Q: What is the target, and where does the binder sit?

A: The target is a putative lipoprotein from Sporocytophaga, or possibly one domain of it. The site is a set of strands and neighbouring loops, met by a helical minibinder of 92 residues. None of these binders has been made or tested; all structures and binding effects are predicted.

Q: Here is the target sequence: MACSKPEKKELSISDFETKIKSDMDYYSMVETFGKPSKDIGRGIHIYVYELKDSTKMLVGFTDKVLYAKQINRKEEIVKDLLVGN

And here is the starting binder: SSKNKLYEFIFTLYNAPNLPKSVLDYVAKQYKKETGLSDEELKKVVEAFKSGKITITAKEFKELQKKVDKVDPKEAWKIVKEFVLKKLKELQ

In silico complex, binder last:
């Protein structure tokens, strides 16, 4: 058995498509997806998750999930998961 | 909620220098109807906020949030439109 470090979740767009909800709190988000790679927001959180396909998930977050957008390596939006929620 | 779109718009402008321009362009296009701004006005808004020529201070952000929380979504979008147009006028 290797000495364990907490392993970063290996995340795909499908994990977010099936599991992300607009009302998830931080504990639910971390339980489901793991800790985000970083937070680039000010005044609110903009959590960044790195995905297996080298895209990123930007999750807007107040005290609950507000939006979730996938961006590609060119930083273009390729998916918007919570439109109209 | 019905105000989530408005919060996304405000948050995007508040965080504009830290976000890719393509994200700003996407959000501006996504909410054009709600803002009541023209394509030309939104293009100026995105450019000015991304470059930092106009900003929302932390104080302004808190006050804007308080104002929009007190009213229905239609009135909230009017408040946001007026705020943004005032910022554009200050640039001139």
């Amino acid at each position: 058995m290797a000495c364990s470090k907490p392993e970063k979740k290996e995340l795909s767009i499908s994990d977010f498509e099936t599991k992300i909800k607009s009302d998830m709190d931080y504990y639910s988000m971390v339980e489901t997806f793991g800790k985000p790679s970083k937070d680039i927001g000010r005044g609110i959180h903009i959590y960044v998750y790195e995905l297996k396909d080298s895209t990123k998930m930007l999750v807007g977050f107040t005290d609950k999930v507000l939006y979730a957008k996938q961006i590609n390596r060119k930083e273009e939006i390729v998916k918007d998961l919570l439109v109209g929620n | 909620s019905s105000k989530n779109k408005l919060y996304e718009f405000i948050f995007t402008l508040y965080n504009a220098p830290n976000l890719p321009k393509s994200v700003l362009d996407y959000v501006a296009k996504q909410y054009k109807k709600e803002t009541g701004l023209s394509d030309e006005e939104l293009k100026k808004v995105v450019e000015a906020f991304k470059s930092g020529k106009i900003t929302i201070t932390a104080k302004e952000f808190k006050e804007l949030q308080k104002k929009v929380d007190k009213v229905d979504p239609k009135e909230a979008w009017k408040i946001v439109k007026e705020f943004v147009l005032k910022k554009l006028k200050e640039l001139q």

How do they meet?

A: Binder helix 1 runs past target R42, I44, I46, L66, Y67 and K69. A short loop leads into helix 2, which faces target E75, I77 and D80. Each variant changes the best binder so far, called the parent sequence.

Q: What happens with Y to A at position 14 and Q to K at position 30?

A: The pair is predicted to be tolerated, leaving binding about level, and is not kept. In helix 1, Y14 lies against target R42 and hydrogen-bonds to it through its own backbone, whereas alanine only grazes target I44. In helix 2, K30 turns a hydrogen bond with target D80 into a salt bridge and bonds to the target's V83 backbone, but sits near the like charge of target K69. Gains and losses may cancel.

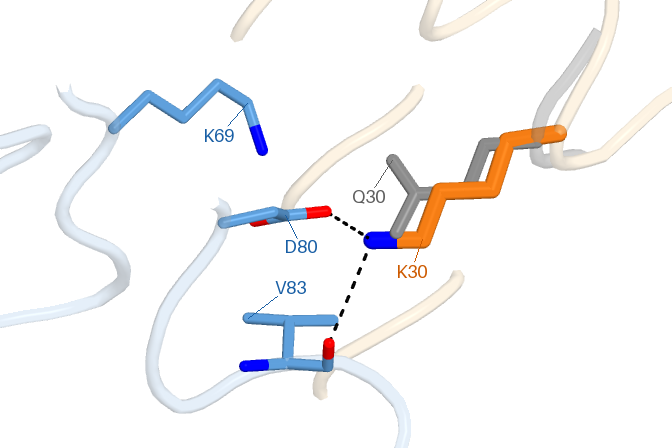
Q to K at position 30 beside target K69, D80 and V83, with the old side chain gray, the new one orange and target residues blue. Only one of the repeated predictions is pictured each time, with dashes for its possible hydrogen bonds; the description keeps to bonds found in a majority of the models.

Q: What about F to H at position 11 with Q to K at position 30?

A: Computed binding goes up sharply, and this becomes the parent sequence. In helix 1, F11 rests on target I44, T62 and L66, while the smaller, more polar histidine keeps the I44 contact. K30 again pairs with target D80, and binder V23 eases off target I77. Since the lysine also appears in the previous variant, histidine is a plausible source of the gain, but neither change is isolated.

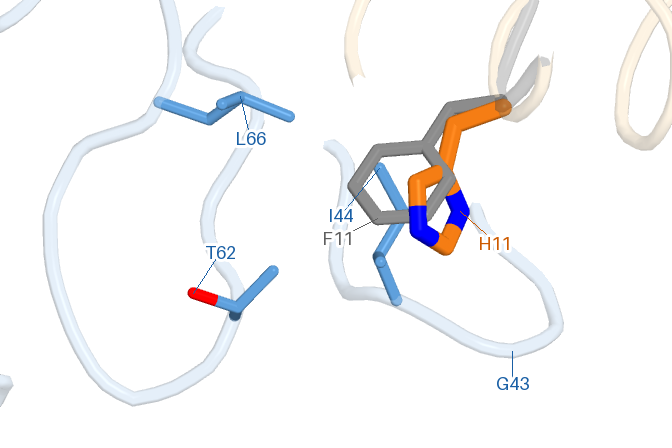
F to H at position 11, with target G43, I44, T62 and L66.

Q: And E to D at position 8 with V to P at position 23?

A: This variant is superior by the score, and both changes carry forward. The shorter acid in helix 1 keeps the salt bridge to target K69 and the contact with target Y67, and adds target V83. Proline in helix 2, like the valine before it, only brushes the target. Binder K5 gains target V83 and N85, and H11 trades target I44 for a hydrogen bond to the target's H45 backbone. Helix 1 may be seated better, although N4 and N15 lose some packing.

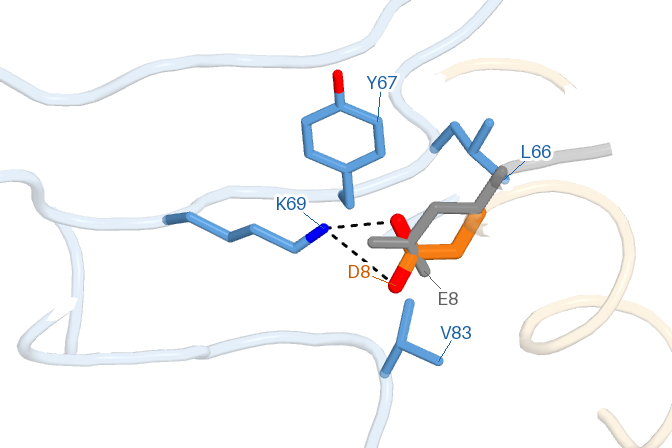
E to D at position 8, with target L66, Y67, K69 and V83.

Q: How does Y to M at position 7 fare with D to Y at position 8?

A: It is much less likely to bind, by the model, which finds no reliable placement for it. Binder Y7 only skims target L66, whereas D8 pairs with target K69. A bulky, neutral ring cannot supply that salt bridge, which may explain the drop.

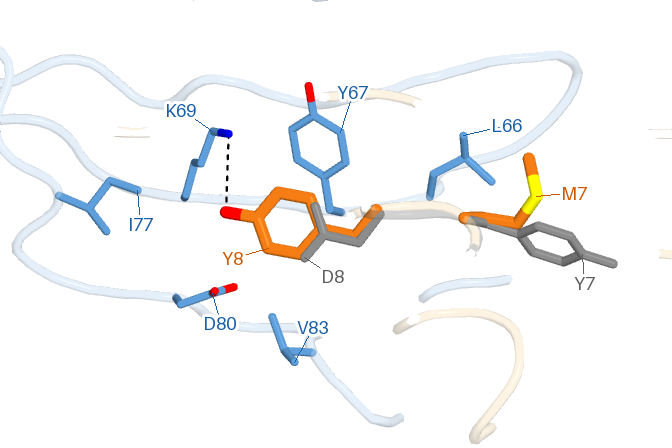
Y to M at position 7 and D to Y at position 8, with target L66, Y67, K69 and V83.

Q: What of Y to L at position 14 and N to L at position 18?

A: Together they are predicted to be strongly damaging. L14 touches target I44 but loses the packing and hydrogen bonds that Y14 makes with target R42. At the end of helix 1, N18 bonds to the target's I40 backbone and touches R42, while L18 simply rests on target G41. This target loop seems to need polar partners for its backbone.

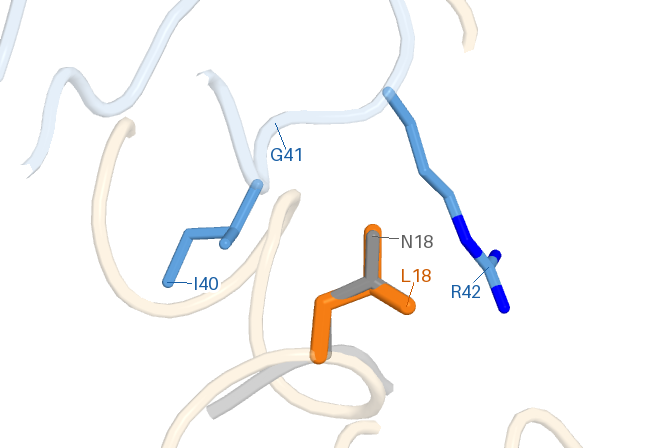
N to L at position 18, with target I40, G41 and R42.

Q: And Y to E at position 7 with P to N at position 17?

A: Computed binding goes down steeply, with no dependable bound arrangement. In the parent sequence, P17 in helix 1 leans on target R42, and Y7 is near target L66. A charge beside that leucine, or the loss of proline's rigidity, could be responsible.

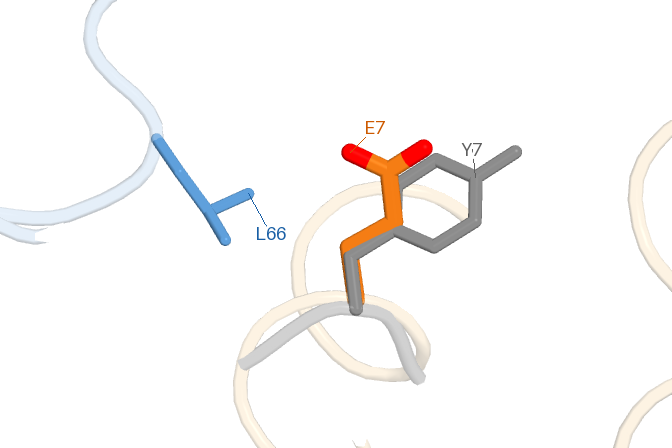
Y to E at position 7, overlaid on the parent's pose near target L66.

Q: What follows from N to S at position 18 and Y to N at position 26?

A: The variant is far inferior by the score. S18 only grazes target I40, without the asparagine's hydrogen bond. In helix 2, N26 still touches target K69 and I77 and hydrogen-bonds to K69 and D80, but lacks the ring's packing against D80. Binder H11 also loses its bond to target H45. Polar contacts may be a poor substitute for the broad tyrosine surface.

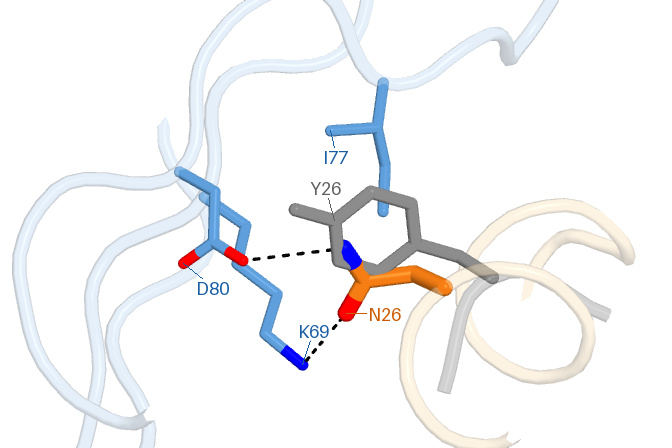
Y to N at position 26, with target K69, I77 and D80.

Q: How about N to M at position 15 with K to F at position 30?

A: These changes are expected to reduce affinity greatly. N15 in helix 1 hydrogen-bonds to the target backbone at R42 and I44, and K30 holds target D80 and the V83 backbone. The hydrophobic replacements cannot reproduce those bonds. Neither finds a lasting contact, and the binder shifts on the target.

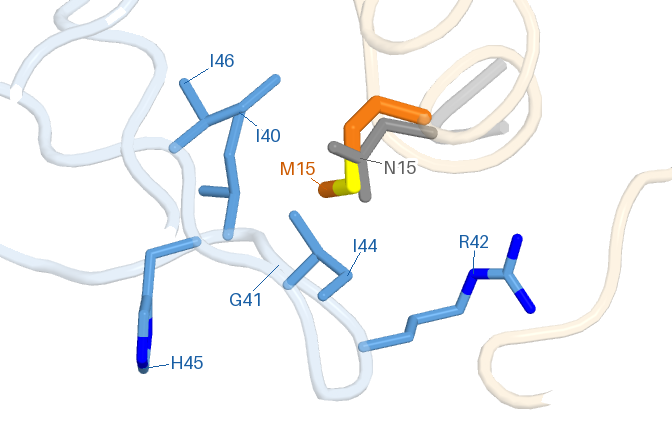
N to M at position 15, with target R42, I44 and I46.

Q: And D to H at position 8 with Y to W at position 14?

A: Binding is far less likely, by the model, and the placement is too uncertain to assign new contacts. Histidine removes the negative charge facing target K69, and tryptophan may be too large for the tyrosine's place against target R42 and I44.

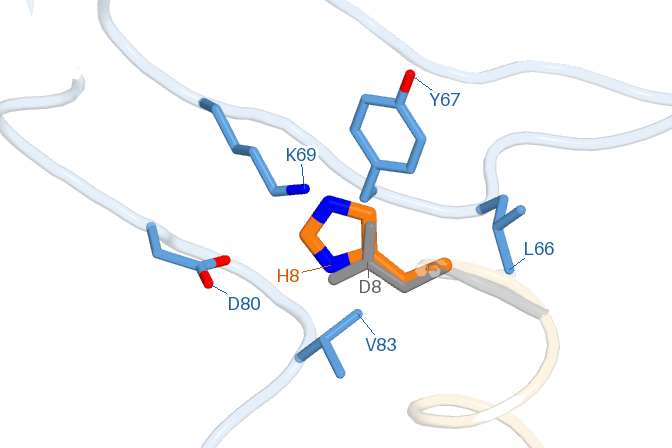
D to H at position 8, overlaid on the parent's pose near target Y67, K69 and V83.

Q: What does H to F at position 11 do alongside N to D at position 18?

A: Computed binding goes down a long way. In the current parent sequence, H11 nestles among target I46, G60, L66 and Y67, hydrogen-bonding to Y67 and the backbone of target H45 and F61. Phenylalanine fills a similar space but has no ring nitrogens to make those bonds. D18 gives up the bond to target I40 for a salt bridge with target R42, which apparently does not compensate.

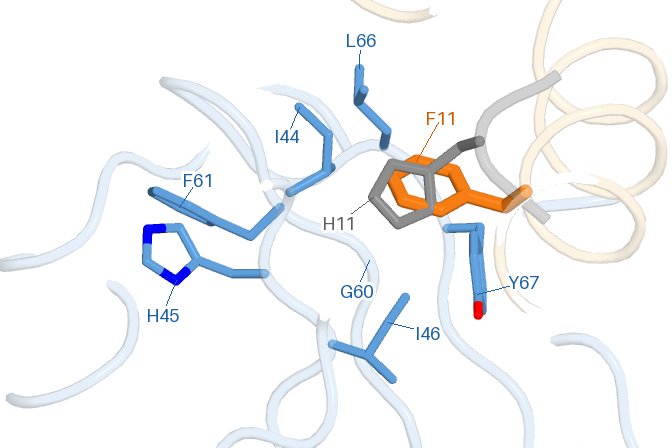
H to F at position 11, with target H45, G60, F61, L66 and Y67.

Q: What about D to A at position 8 and L to K at position 19?

A: The pair is predicted to be severely damaging, and no trustworthy complex emerges. Alanine cannot pair with target K69, and lysine puts a charge in the binder loop where leucine covers the hydrophobic target I46. Either could be costly.

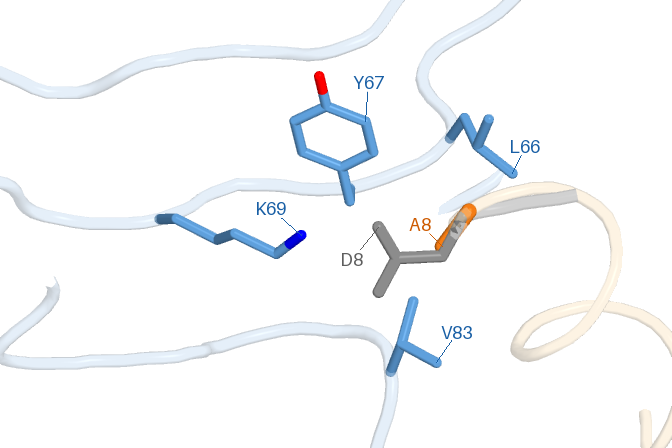
D to A at position 8, overlaid on the parent's pose near target Y67, K69 and V83.

Q: And Y to L at position 31 with I to N at position 56?

A: By the score, this is greatly inferior. Y31 in helix 2 only brushes target V83, and leucine makes no stable contact. In a binder loop, position 56 loses its backbone hydrogen bond to target R42. Binder K5 and D8 also come off target V83. The slight contacts of the changed residues hardly explain so large a drop.

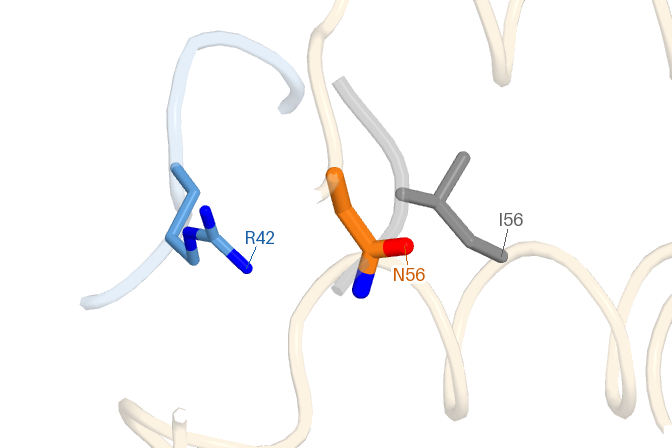
I to N at position 56, with target R42.

Q: How do N to E at position 15 and P to D at position 17 fare?

A: They are expected to reduce affinity substantially. Locally they look attractive: E15 keeps the asparagine's backbone bonds and adds one to target G43, while D17 replaces packing on target R42 with a salt bridge. However, binder H11 loses target G60 and its bond to target F61, so the new contacts may come at the expense of the histidine's fit.

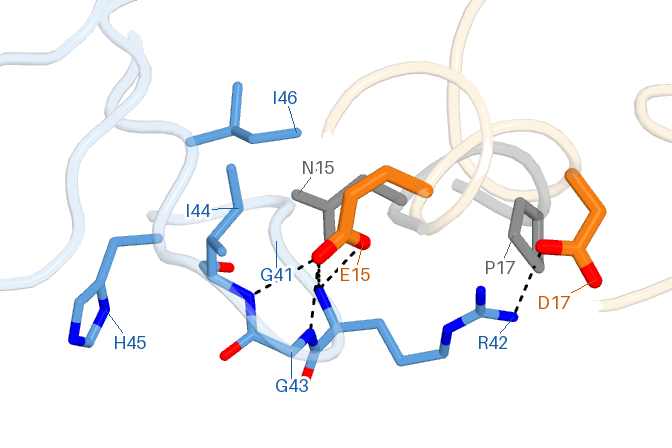
N to E at position 15 and P to D at position 17, with target R42, G43, I44 and I46.

Q: What comes of K to P at position 30 with I to S at position 56?

A: Computed binding goes down heavily. S56 preserves the backbone bond to target R42, but P30 loses both the salt bridge with target D80 and the bond to target V83. Proline this far into a helix may also distort it.

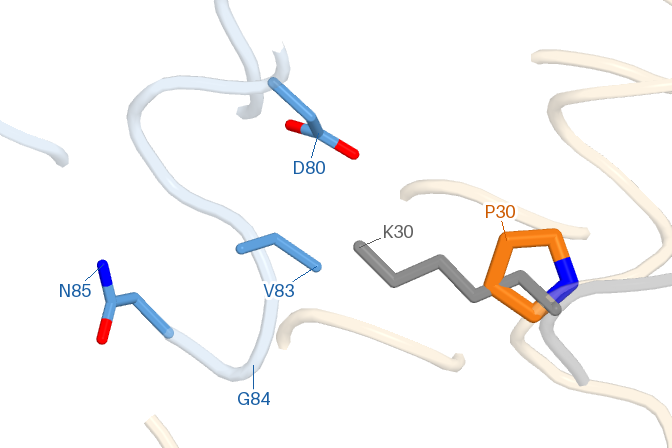
K to P at position 30, with target D80, V83, G84 and N85.

Q: And H to L at position 11 with S to D at position 22?

A: This variant is less likely to bind, by the model. Leucine touches target L66 and Y67 but makes none of histidine's hydrogen bonds. In helix 2, D22 loses serine's bond to the backbone of target E75, perhaps because the two acids repel. The binder shifts, bringing Y14 onto target I46.

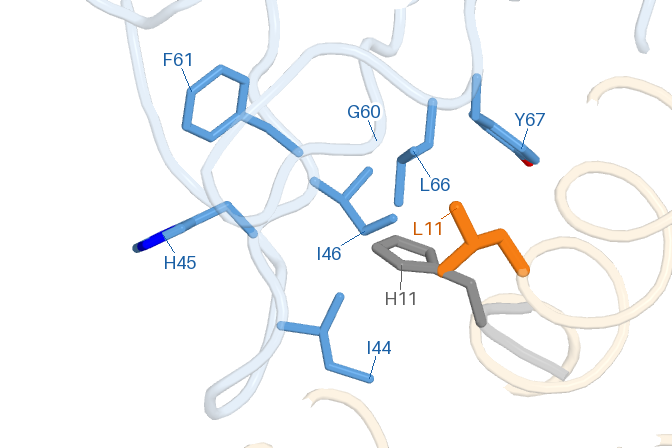
H to L at position 11, with target H45, F61, L66 and Y67.

Q: What of Y to Q at position 14 and Y to R at position 26?

A: The combination is predicted to be highly damaging and has no convincing bound position. It removes one ring from target R42 and I44 and another from target K69, I77 and D80. Arginine could in principle pair with D80, but might also be repelled by K69.

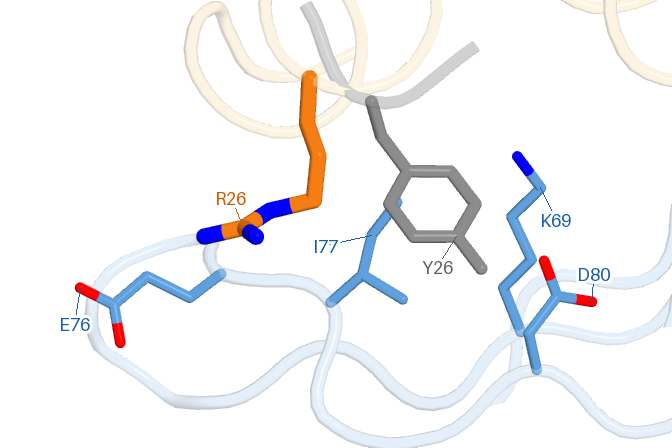
Y to R at position 26, with target K69, E76, I77 and D80.

Q: How about K to Q at position 5 with N to E at position 18?

A: The result is inferior by the score. Q5 in helix 1 keeps target V83 but loses target N85. E18 still touches target R42 but lacks the bond to the target's I40 backbone, possibly because a charged carboxylate cannot donate a hydrogen bond.

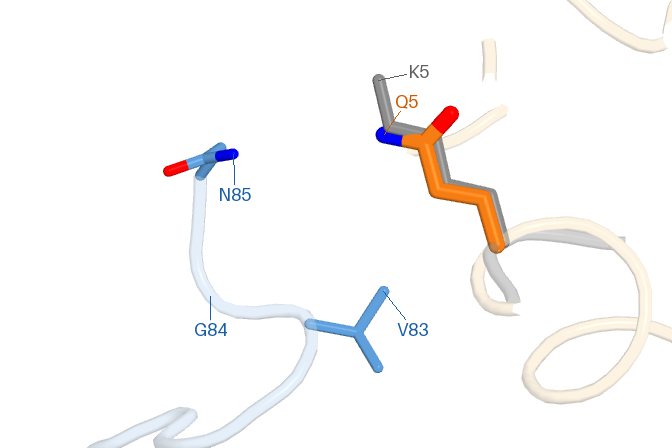
K to Q at position 5, with target V83, G84 and N85.

Q: And N to S at position 18 with P to V at position 23?

A: This pair is predicted to be advantageous, and both changes are kept. Serine retains the bond to the target's I40 backbone and rests against I40 instead of R42. The restored valine gives target I77 a hydrophobic partner, while binder I56 loses its bond to target R42. Each of S18 and P23 has now appeared in an improved variant with a different partner, and the credit here cannot be divided.

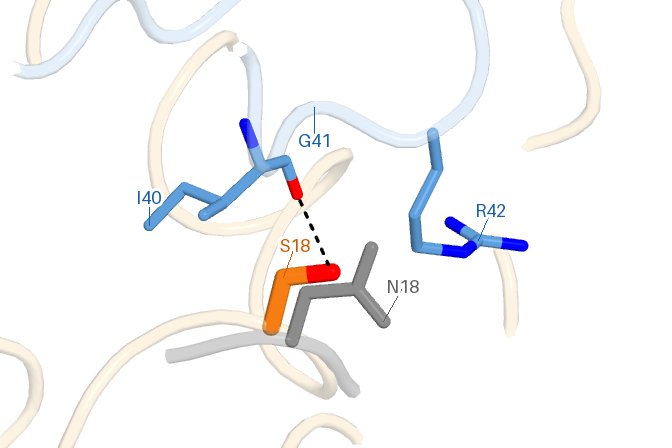
N to S at position 18, with target I40, G41 and R42.

Q: Which design is best overall?

A: That last variant, which is far superior to the start by the score. It carries E to D at position 8, F to H at position 11, N to S at position 18 and Q to K at position 30.

Its sequence is: SSKNKLYDFIHTLYNAPSLPKSVLDYVAKKYKKETGLSDEELKKVVEAFKSGKITITAKEFKELQKKVDKVDPKEAWKIVKEFVLKKLKELQ

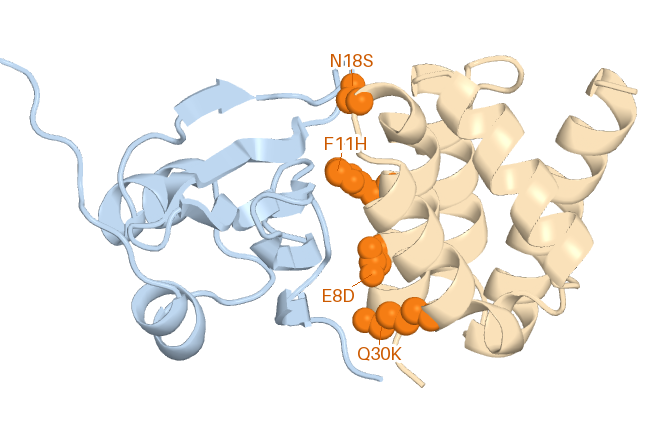
The whole final complex, with the target pale blue, the binder pale orange and side chains that differ from the start as orange spheres.

Q: What does this target want from a binder?

A: Because the changes come in pairs, preferences at single positions are inferences. In helix 1, the predictions favor an acid at position 8 for target K69, and histidine at 11 to combine packing with bonds to the target backbone. They also favor tyrosine at 14 and proline at 17 against target R42, with compact, neutral hydrogen-bond donors at 15 and 18 for the same loop. Further along, they favor hydrophobic L19 and V23 over target I46 and I77, serine at 22 by target E75, and Y26 and K30 converging on target D80.

The predictions weigh against removing the acid at 8, replacing either tyrosine at 14 or 26, putting hydrophobic side chains at 11, 15, 18 or 30, and placing proline deep in helix 2. Variants that add acids near target R42 are also disfavored, even when a salt bridge forms.